The target, carboxymuconolactone decarboxylase from Burkholderia: MNPIEQNADLLHLFNPDGVRLANETVRPVFPDLVDKLASDIYGYAYRRPGIDLKTRHLVTLGVISAMGGCENQLRFQLGAALHLGISVEQIREVFIQVQVFAGNARAFNAAAIFKSVADEFQNNE

The starting design, a 72-residue minibinder: QTLLELLKEIRDKTTDPETISFLDEQIDYYEENGEEESPEDFVMGFVLYAMNQGGVSPETLKSFKRIWDAVQ

In silico complex, binder last:
């Protein structure tokens, strides 16, 4: 089994179609990068027991939001947060932390991306 | 070479309408906001997006593969 199939449980939590999309659409173009990302994220970081899955994902949202300039990854991670059952209110709390510690521009940009993601999520539910 | 310069180069060489539309949106975003990812971070974030979202065309993926290969 490749790293996507080995971590199908977590990929499915982030998106029910995640295994199919990774193997059928992305792997043909990015075979090595897909396997590296699956191994590092789902095979290692998100398997660690030190904090629960939702808590770990809130930390991820904070890091990516504060870095800035990571629109595509942030869009994915915000969508994954909603699929994991993290509430809109909890995600807004992340943006408050980002505003205080990384500045208004980072928090404002992240919130703008989230508005788009939340609209798409509601339309597809 | 900056991410914005790379996106514009690929946009100029690409004939697929869906890829052009996507590239124009990305270029507009970075021109308006002024902050840029490294090309490597952009492609990694895009691949994560494509692994978990539908509607990414093979031509769009191939365009970003060229960015990835250029920065390895």
């Amino acid at each position: 089994m490749n790293p996507i199939e080995q971590n199908a449980d977590l990929l499915h939590l982030f998106n029910p179609d995640g295994v199919r999309l990774a193997n059928e659409t992305v792997r043909p173009v990015f075979p090595d990068l897909v396997d590296k990302l699956a191994s590092d994220i789902y095979g290692y970081a998100y398997r660690r027991p030190g904090i629960d899955l939702k808590t770990r994902h809130l930390v991820t949202l904070g890091v990516i939001s504060a870095m800035g300039g990571c629109e595509n990854q942030l869009r994915f991670q915000l969508g994954a947060a909603l699929h994991l059952g993290i509430s809109v209110e909890q995600i807004r709390e992340v943006f408050i932390q980002v505003q205080v510690f990384a500045g208004n521009a980072r928090a404002f940009n992240a919130a703008a991306i989230f508005k788009s993601v939340a609209d798409e999520f509601q339309n597809n539910e | 070479q900056t991410l914005l310069e790379l996106l514009k180069e690929i946009r100029d060489k690409t004939t697929d309408p869906e890829t052009i539309s996507f590239l124009d949106e990305q270029i507009d975003y970075y021109e308006e906001n002024g902050e840029e990812e490294s090309p490597e971070d952009f492609v990694m974030g895009f691949v994560l997006y494509a692994m978990n979202q539908g509607g990414v065309s093979p031509e769009t993926l191939k365009s970003f593969k060229r960015i990835w290969d250029a920065v390895q």

The site is mostly helical. Binder helices 3 and 4 cover a hydrophobic surface that includes target V26, V29, F30, L33, L37 and F76. Binder helix 2 and the following loop meet a more polar edge around target G69, E71 and R106. Every verdict on binding here comes from a computed assessment of a predicted structure, with nothing measured.

Mutations always name binder residues, and each mutant is compared with the parent, the best design so far.

## Mutant 1

Problem: What does T15D do in a binder loop?

Solution: Predicted affinity holds steady, and the parent stays. Neither threonine nor aspartate keeps a contact with the target, which may explain the tolerance. A hydrogen bond appears between binder Q26 and target N72 without evident benefit.

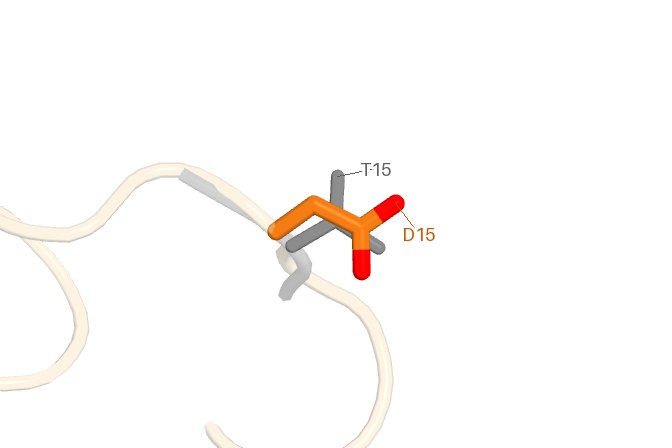
T15D, old side chain gray and new orange; target residues, blue in other close-ups, are too distant to draw. Each close-up shows one of several predicted models, with close polar atoms joined by dashes; only those that persist from model to model count as bonds in the text.

## Mutant 2

Problem: How does L48F+L61V+K65M, spanning helices 3 and 4, fare?

Solution: It is expected to hurt and is dropped. Binder L48 reaches target L37 and I41, whereas F48 loses both and meets target N72. Binder positions 61 and 65 both let go of target F30, and the pose shifts. Poorer hydrophobic fit is a plausible cause, though no mutation is isolated.

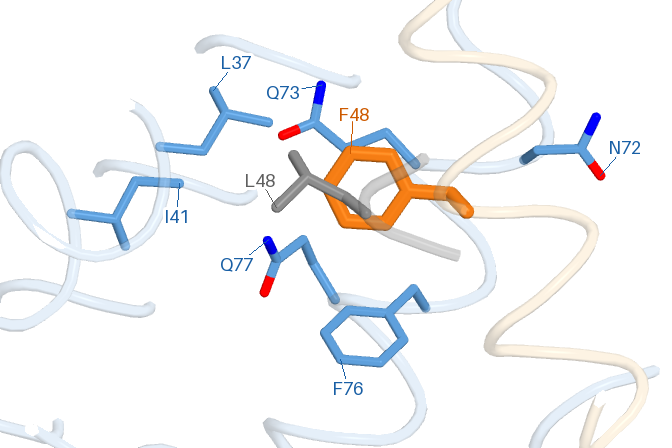
L48F with target L37, I41, N72, Q73, F76 and Q77.

## Mutant 3

Problem: M51F+W68F places phenylalanines in helices 3 and 4. What follows?

Solution: Predicted affinity falls sharply, so the parent stays. Binder M51 rests against target A22, V26 and V34, and binder W68 covers target F30 and L33. The mutant cannot be placed reliably. A rigid ring may fit poorly where methionine bends, or cover less than tryptophan does.

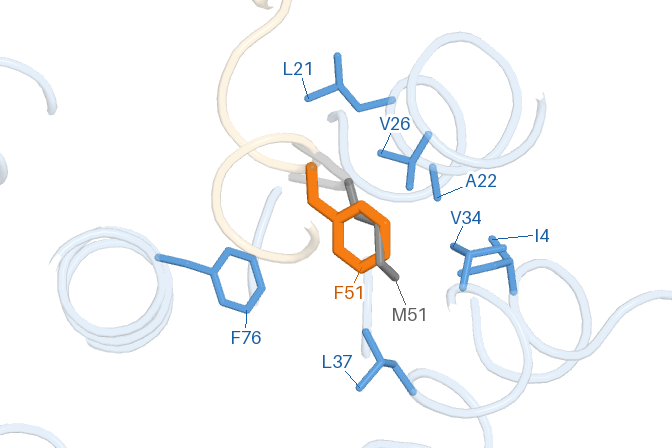
M51F amid target residues including A22, V26 and V34.

## Mutant 4

Problem: Does E37L, in the loop before helix 3, help or hurt?

Solution: It is expected to hurt badly and is discarded. Binder E37 lies against target G69 and C70, while the mutant has no dependable pose. Leucine may be ill suited to this polar edge, where glutamate can stay hydrated.

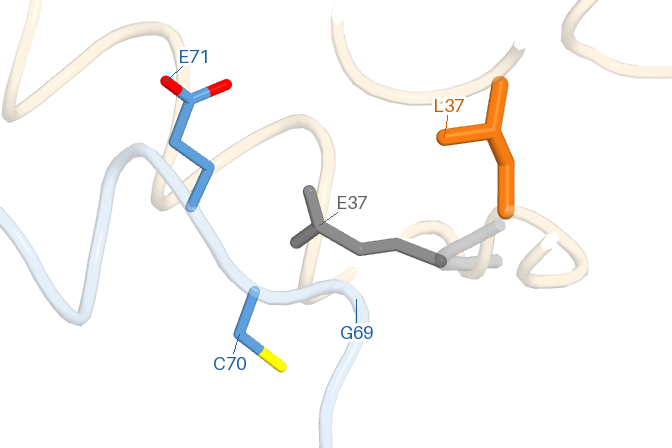
E37L laid onto the parent's pose, beside target G69, C70 and E71.

## Mutant 5

Problem: What comes of N33E+N52F, in helices 2 and 3?

Solution: Predicted affinity rises, making this the parent. Binder F52 keeps asparagine's contact with target F76 and its backbone hydrogen bond to target N15, and adds packing against target L11, N15, G18 and Y42. Binder position 33 only grazes target N109 either way. The ring plausibly fills a hydrophobic pocket, but the two mutations share the result.

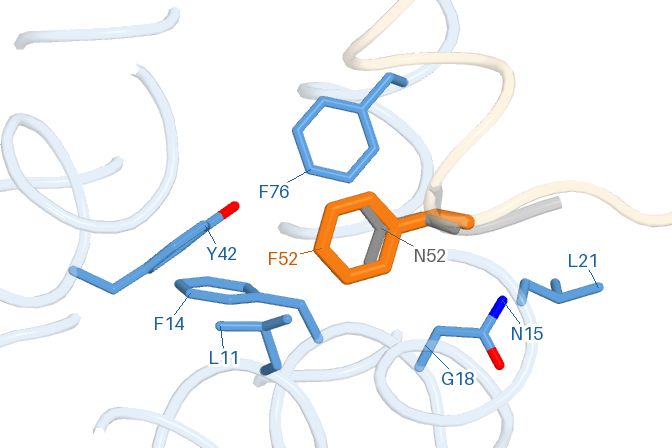
N52F with target L11, F14, N15, G18, L21, Y42 and F76.

## Mutant 6

Problem: How do helices 3 and 4 respond to M51L+L61Y?

Solution: Predicted affinity falls steeply, and neither mutation is kept. In the parent, M51 contacts target A22, V26 and V34, and L61 contacts target T25 and V29. No trustworthy pose emerges for the mutant. Leucine's branching or tyrosine's bulk could disturb this snug patch.

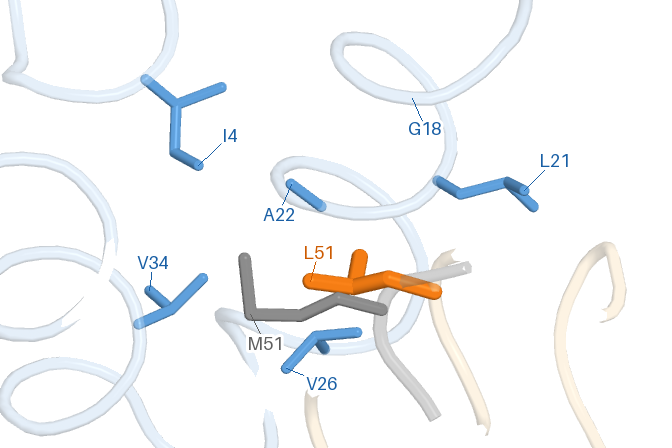
M51L near target residues including L21, A22, V26 and V34.

## Mutant 7

Problem: What is the effect of F42V+Q53K, in helix 3 and the next loop?

Solution: Little change is predicted, and the parent stands. Binder position 42 loses a faint contact with target N72, while position 53 still brushes target L21. Both seem peripheral. Binder helix 2 trades some polar contacts for others.

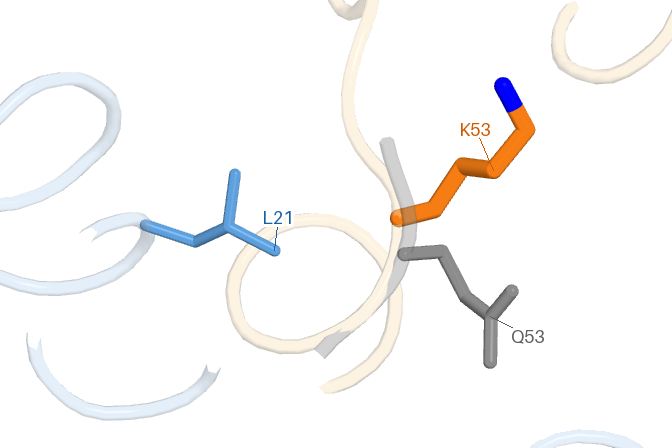
Q53K beside target L21.

## Mutant 8

Problem: Y49M swaps a ring for a flexible chain in helix 3. Does it matter?

Solution: Predicted affinity is about level, so the mutation is not kept. Binder Y49 leans on target N72 and R75, and M49 retains only the first. The contact with target R75 therefore appears dispensable.

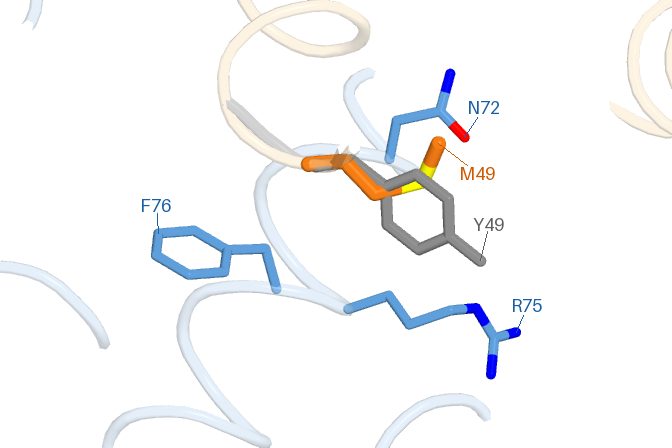
Y49M with target N72, R75 and F76.

## Mutant 9

Problem: How does E18D+F42V+M44E, across helices 2 and 3, compare?

Solution: The trio is expected to help and becomes the parent. Binder position 18 stays off the target, and position 42 shifts its glancing contact from target N72 to G69. Like methionine, binder E44 lies against target L33, presumably through its methylene groups. A new salt bridge between binder E33 and target R106 may contribute, since the mutated residues' own contacts explain little.

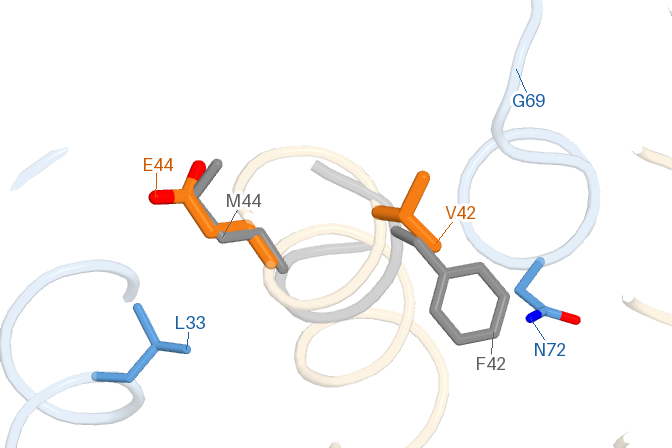
M44E and F42V with target L33, G69 and N72.

## Mutant 10

Problem: What happens with E35Y+Y49D+L61V, in a loop and helices 3 and 4?

Solution: No clear change is predicted, and the parent remains. Binder position 35 trades its salt bridge with target R106 for packing against target G69. Binder position 49 moves from target N72 to F76, and position 61 from target V26 to F30 while keeping V29. These exchanges may offset one another.

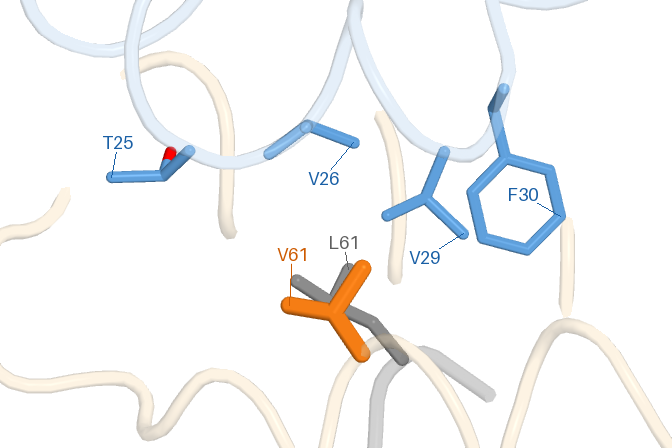
L61V with target T25, V26, V29 and F30.

## Mutant 11

Problem: Y29D+L48A+F52I puts smaller side chains on helices 2 and 3. With what result?

Solution: A large fall in predicted affinity rules it out. In the parent, Y29 touches target G69 and E71 and hydrogen-bonds to N109. Binder L48 meets target L37, I41 and Q73, and binder F52 fills its pocket. The mutant's pose is uncertain, but trimming all three probably removes too much packing.

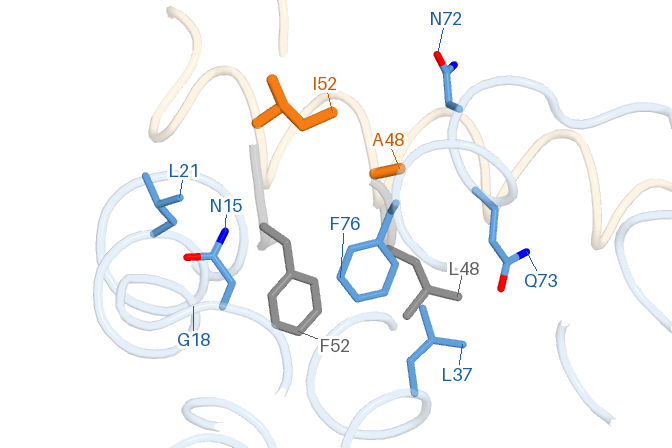
F52I and L48A laid onto the parent's pose, near target residues including N15, L37, Q73 and F76.

## Mutant 12

Problem: E35N+E44M+F52N alters a loop and restores two starting residues in helix 3. Which way does it go?

Solution: Predicted affinity hardly moves, and the parent is retained. Binder N52 keeps only target N15 and F76, binder M44 skims target L33 and L37, and both salt bridges to target R106 vanish. The contacts do not explain this tolerance, which cautions against calling binder F52 essential.

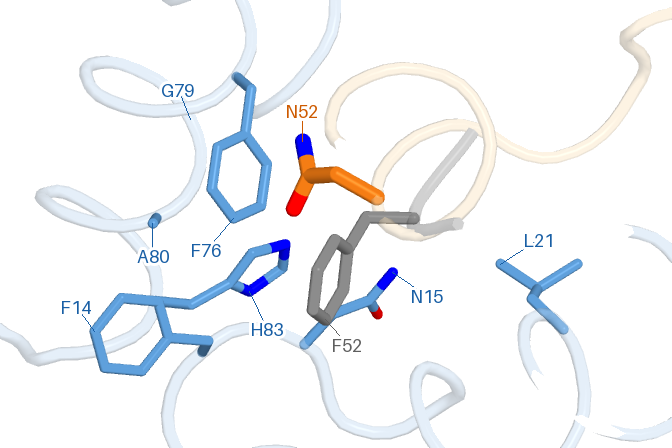
F52N among target residues including F14, N15, L21 and F76.

## Mutant 13

Problem: What does V43T+G45Q+Y49D do to helix 3's interface?

Solution: It is expected to hurt and is set aside. Binder position 43 keeps target F30, position 45 loses its light touch on target Q73, and position 49 exchanges packing against target N72 for a hydrogen bond to Q73. The pose shifts, and binder Y29 leaves target G69 and E71. The added polarity may collectively unsettle the helix, although Y49D is tolerated in mutant 10.

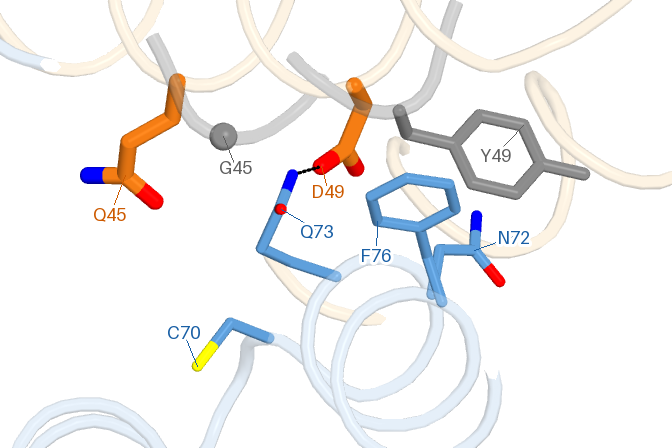
Y49D and G45Q with target C70, N72, Q73 and F76.

## Mutant 14

Problem: V42F+V47L+F52I exchanges hydrophobic residues along helix 3. How does it do?

Solution: Predicted affinity falls a long way, leaving the parent in place. Binder F42 grazes target N72 instead of G69, and binder L47 keeps valine's partners, target F30, L33 and L37. Binder I52 loses target L11, G18 and Y42, but so does N52 in mutant 12. Isoleucine's branched shape or crowding at position 47 may therefore matter more than those losses.

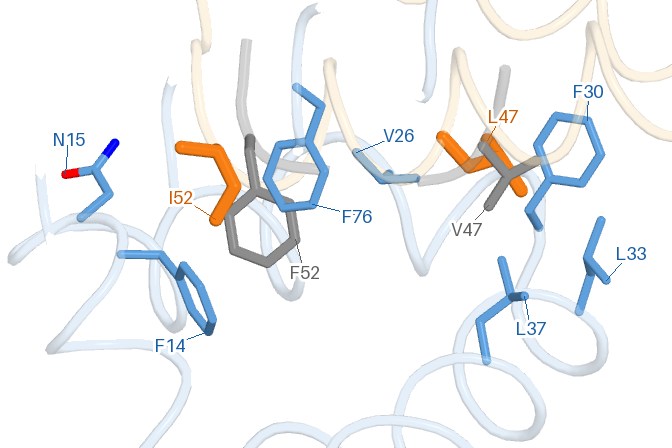
F52I and V47L with target residues including N15, F30, L33, L37 and F76.

## Mutant 15

Problem: What does Y49M do in helix 3 of the current parent?

Solution: Here it is expected to help, and it is carried forward. Binder Y49 contacts only target N72, whereas M49 also reaches target F76, a good partner for methionine's sulfur. Binder E37 gains a salt bridge to target R106, though some packing elsewhere is lost. Mutant 8 shows neither gain, suggesting that the benefit depends on the surrounding sequence.

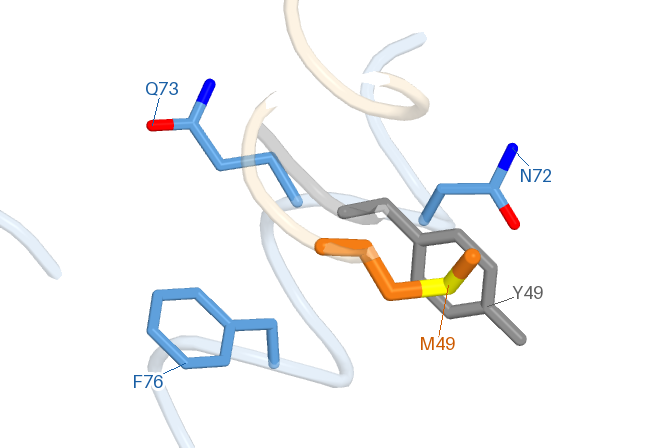
Y49M with target N72, Q73 and F76.

## Mutant 16

Problem: How does helix 4 take K62L+F64L?

Solution: Predicted affinity drops heavily, and the pair is rejected. Binder L62 newly brushes target V29, and binder L64 presses against target F30, which phenylalanine only grazes. Yet binder Q26 loses its hydrogen bond to target N72, and binder Y29 loses target N109, hinting at a disturbance across the interface.

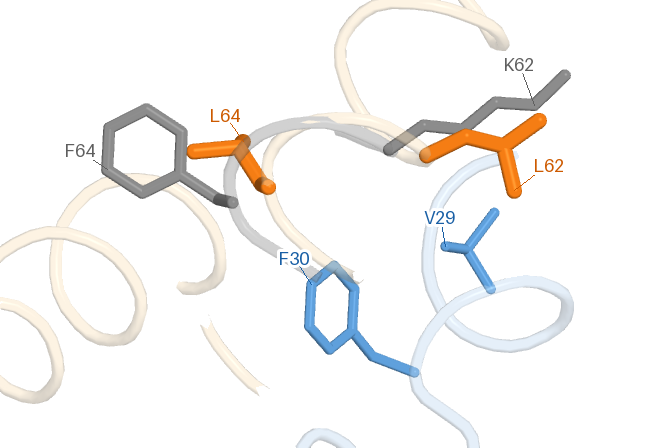
F64L and K62L beside target V29 and F30.

## Mutant 17

Problem: What results from Y30L+E37Q+G45A, running from helix 2 into helix 3?

Solution: The predicted effect is neutral, so the parent stays. Binder positions 30 and 37 lose hydrogen bonds to the backbone of target G69, position 37 loses target R106, and position 45 stops grazing the target. New hydrogen bonds from binder S21 to target N72 and from binder E25 to the backbone of target E71 may compensate. Unlike leucine in mutant 4, glutamine also keeps position 37 polar.

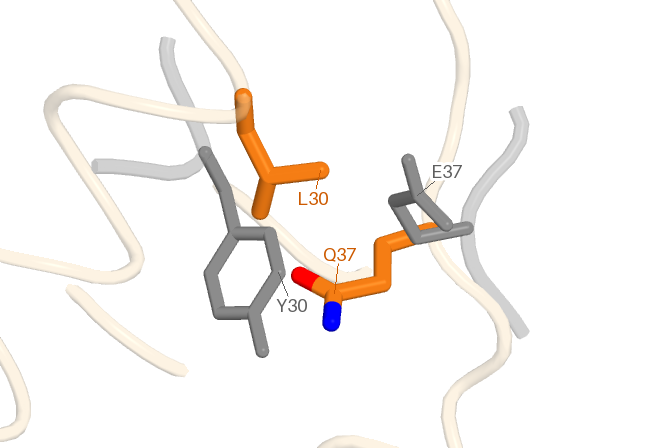
Y30L and E37Q, with the old binder laid onto the new pose and no target residue near enough to draw.

## Mutant 18

Problem: What does F64L do alone in helix 4?

Solution: It is expected to hurt greatly and is not adopted. Binder L64 again sits more firmly against target F30, while binder Q26 and Y29 lose target N72 and N109. F64L is thus enough to account for mutant 16. The ring may support the binder's own core and so position helix 2.

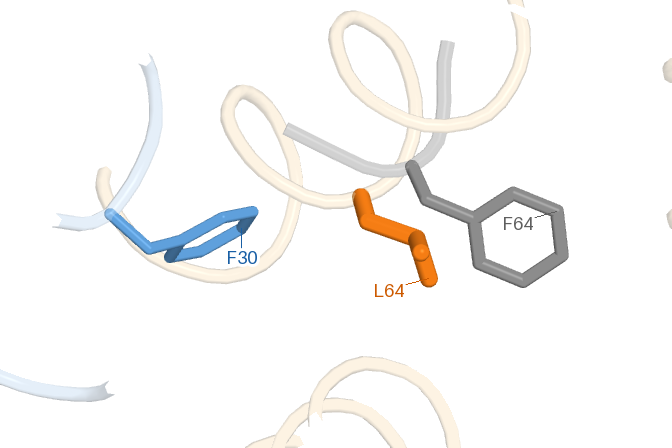
F64L beside target F30.

## What the target wants

The best design is mutant 15, which carries E18D+N33E+F42V+M44E+Y49M+N52F. Its interface is modelled with confidence, and its predicted affinity is far above that of the starting design.

Its sequence: QTLLELLKEIRDKTTDPDTISFLDEQIDYYEEEGEEESPEDVVEGFVLMAMFQGGVSPETLKSFKRIWDAVQ

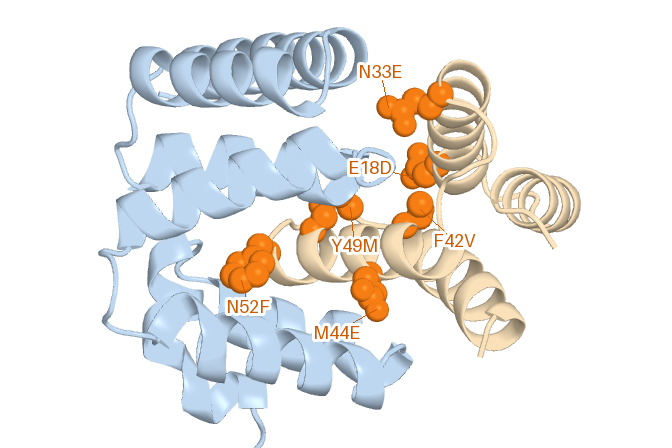
The final complex, target pale blue and binder pale orange, with side chains that differ from the start as orange spheres.

The predictions favor a closely fitted hydrophobic face on binder helix 3: V43 and V47 against target F30, L48 against target I41 and F76, and flexible M51 against target A22, V26 and V34. Binder M49 and F52 extend that face around target F76, although the first helps only in context and the second can give way to asparagine alongside other mutations. On binder helix 4, L61, K65 and W68 cover the patch around target V29, F30 and L33, and phenylalanine is preferred at 64.

At the edge, the predictions favor polar side chains, with binder Q26, Y29 and Y30 hydrogen-bonding to target N72, N109 and G69, and binder E33 and E37 pairing with target R106. These contacts appear partly exchangeable.

The clearest mutations to avoid are E37L and F64L, each expected to hurt badly alone. The predictions also disfavor combinations that replace binder L48 or M51, contain F52I, or make several helix 3 positions polar together, though individual blame there is unresolved.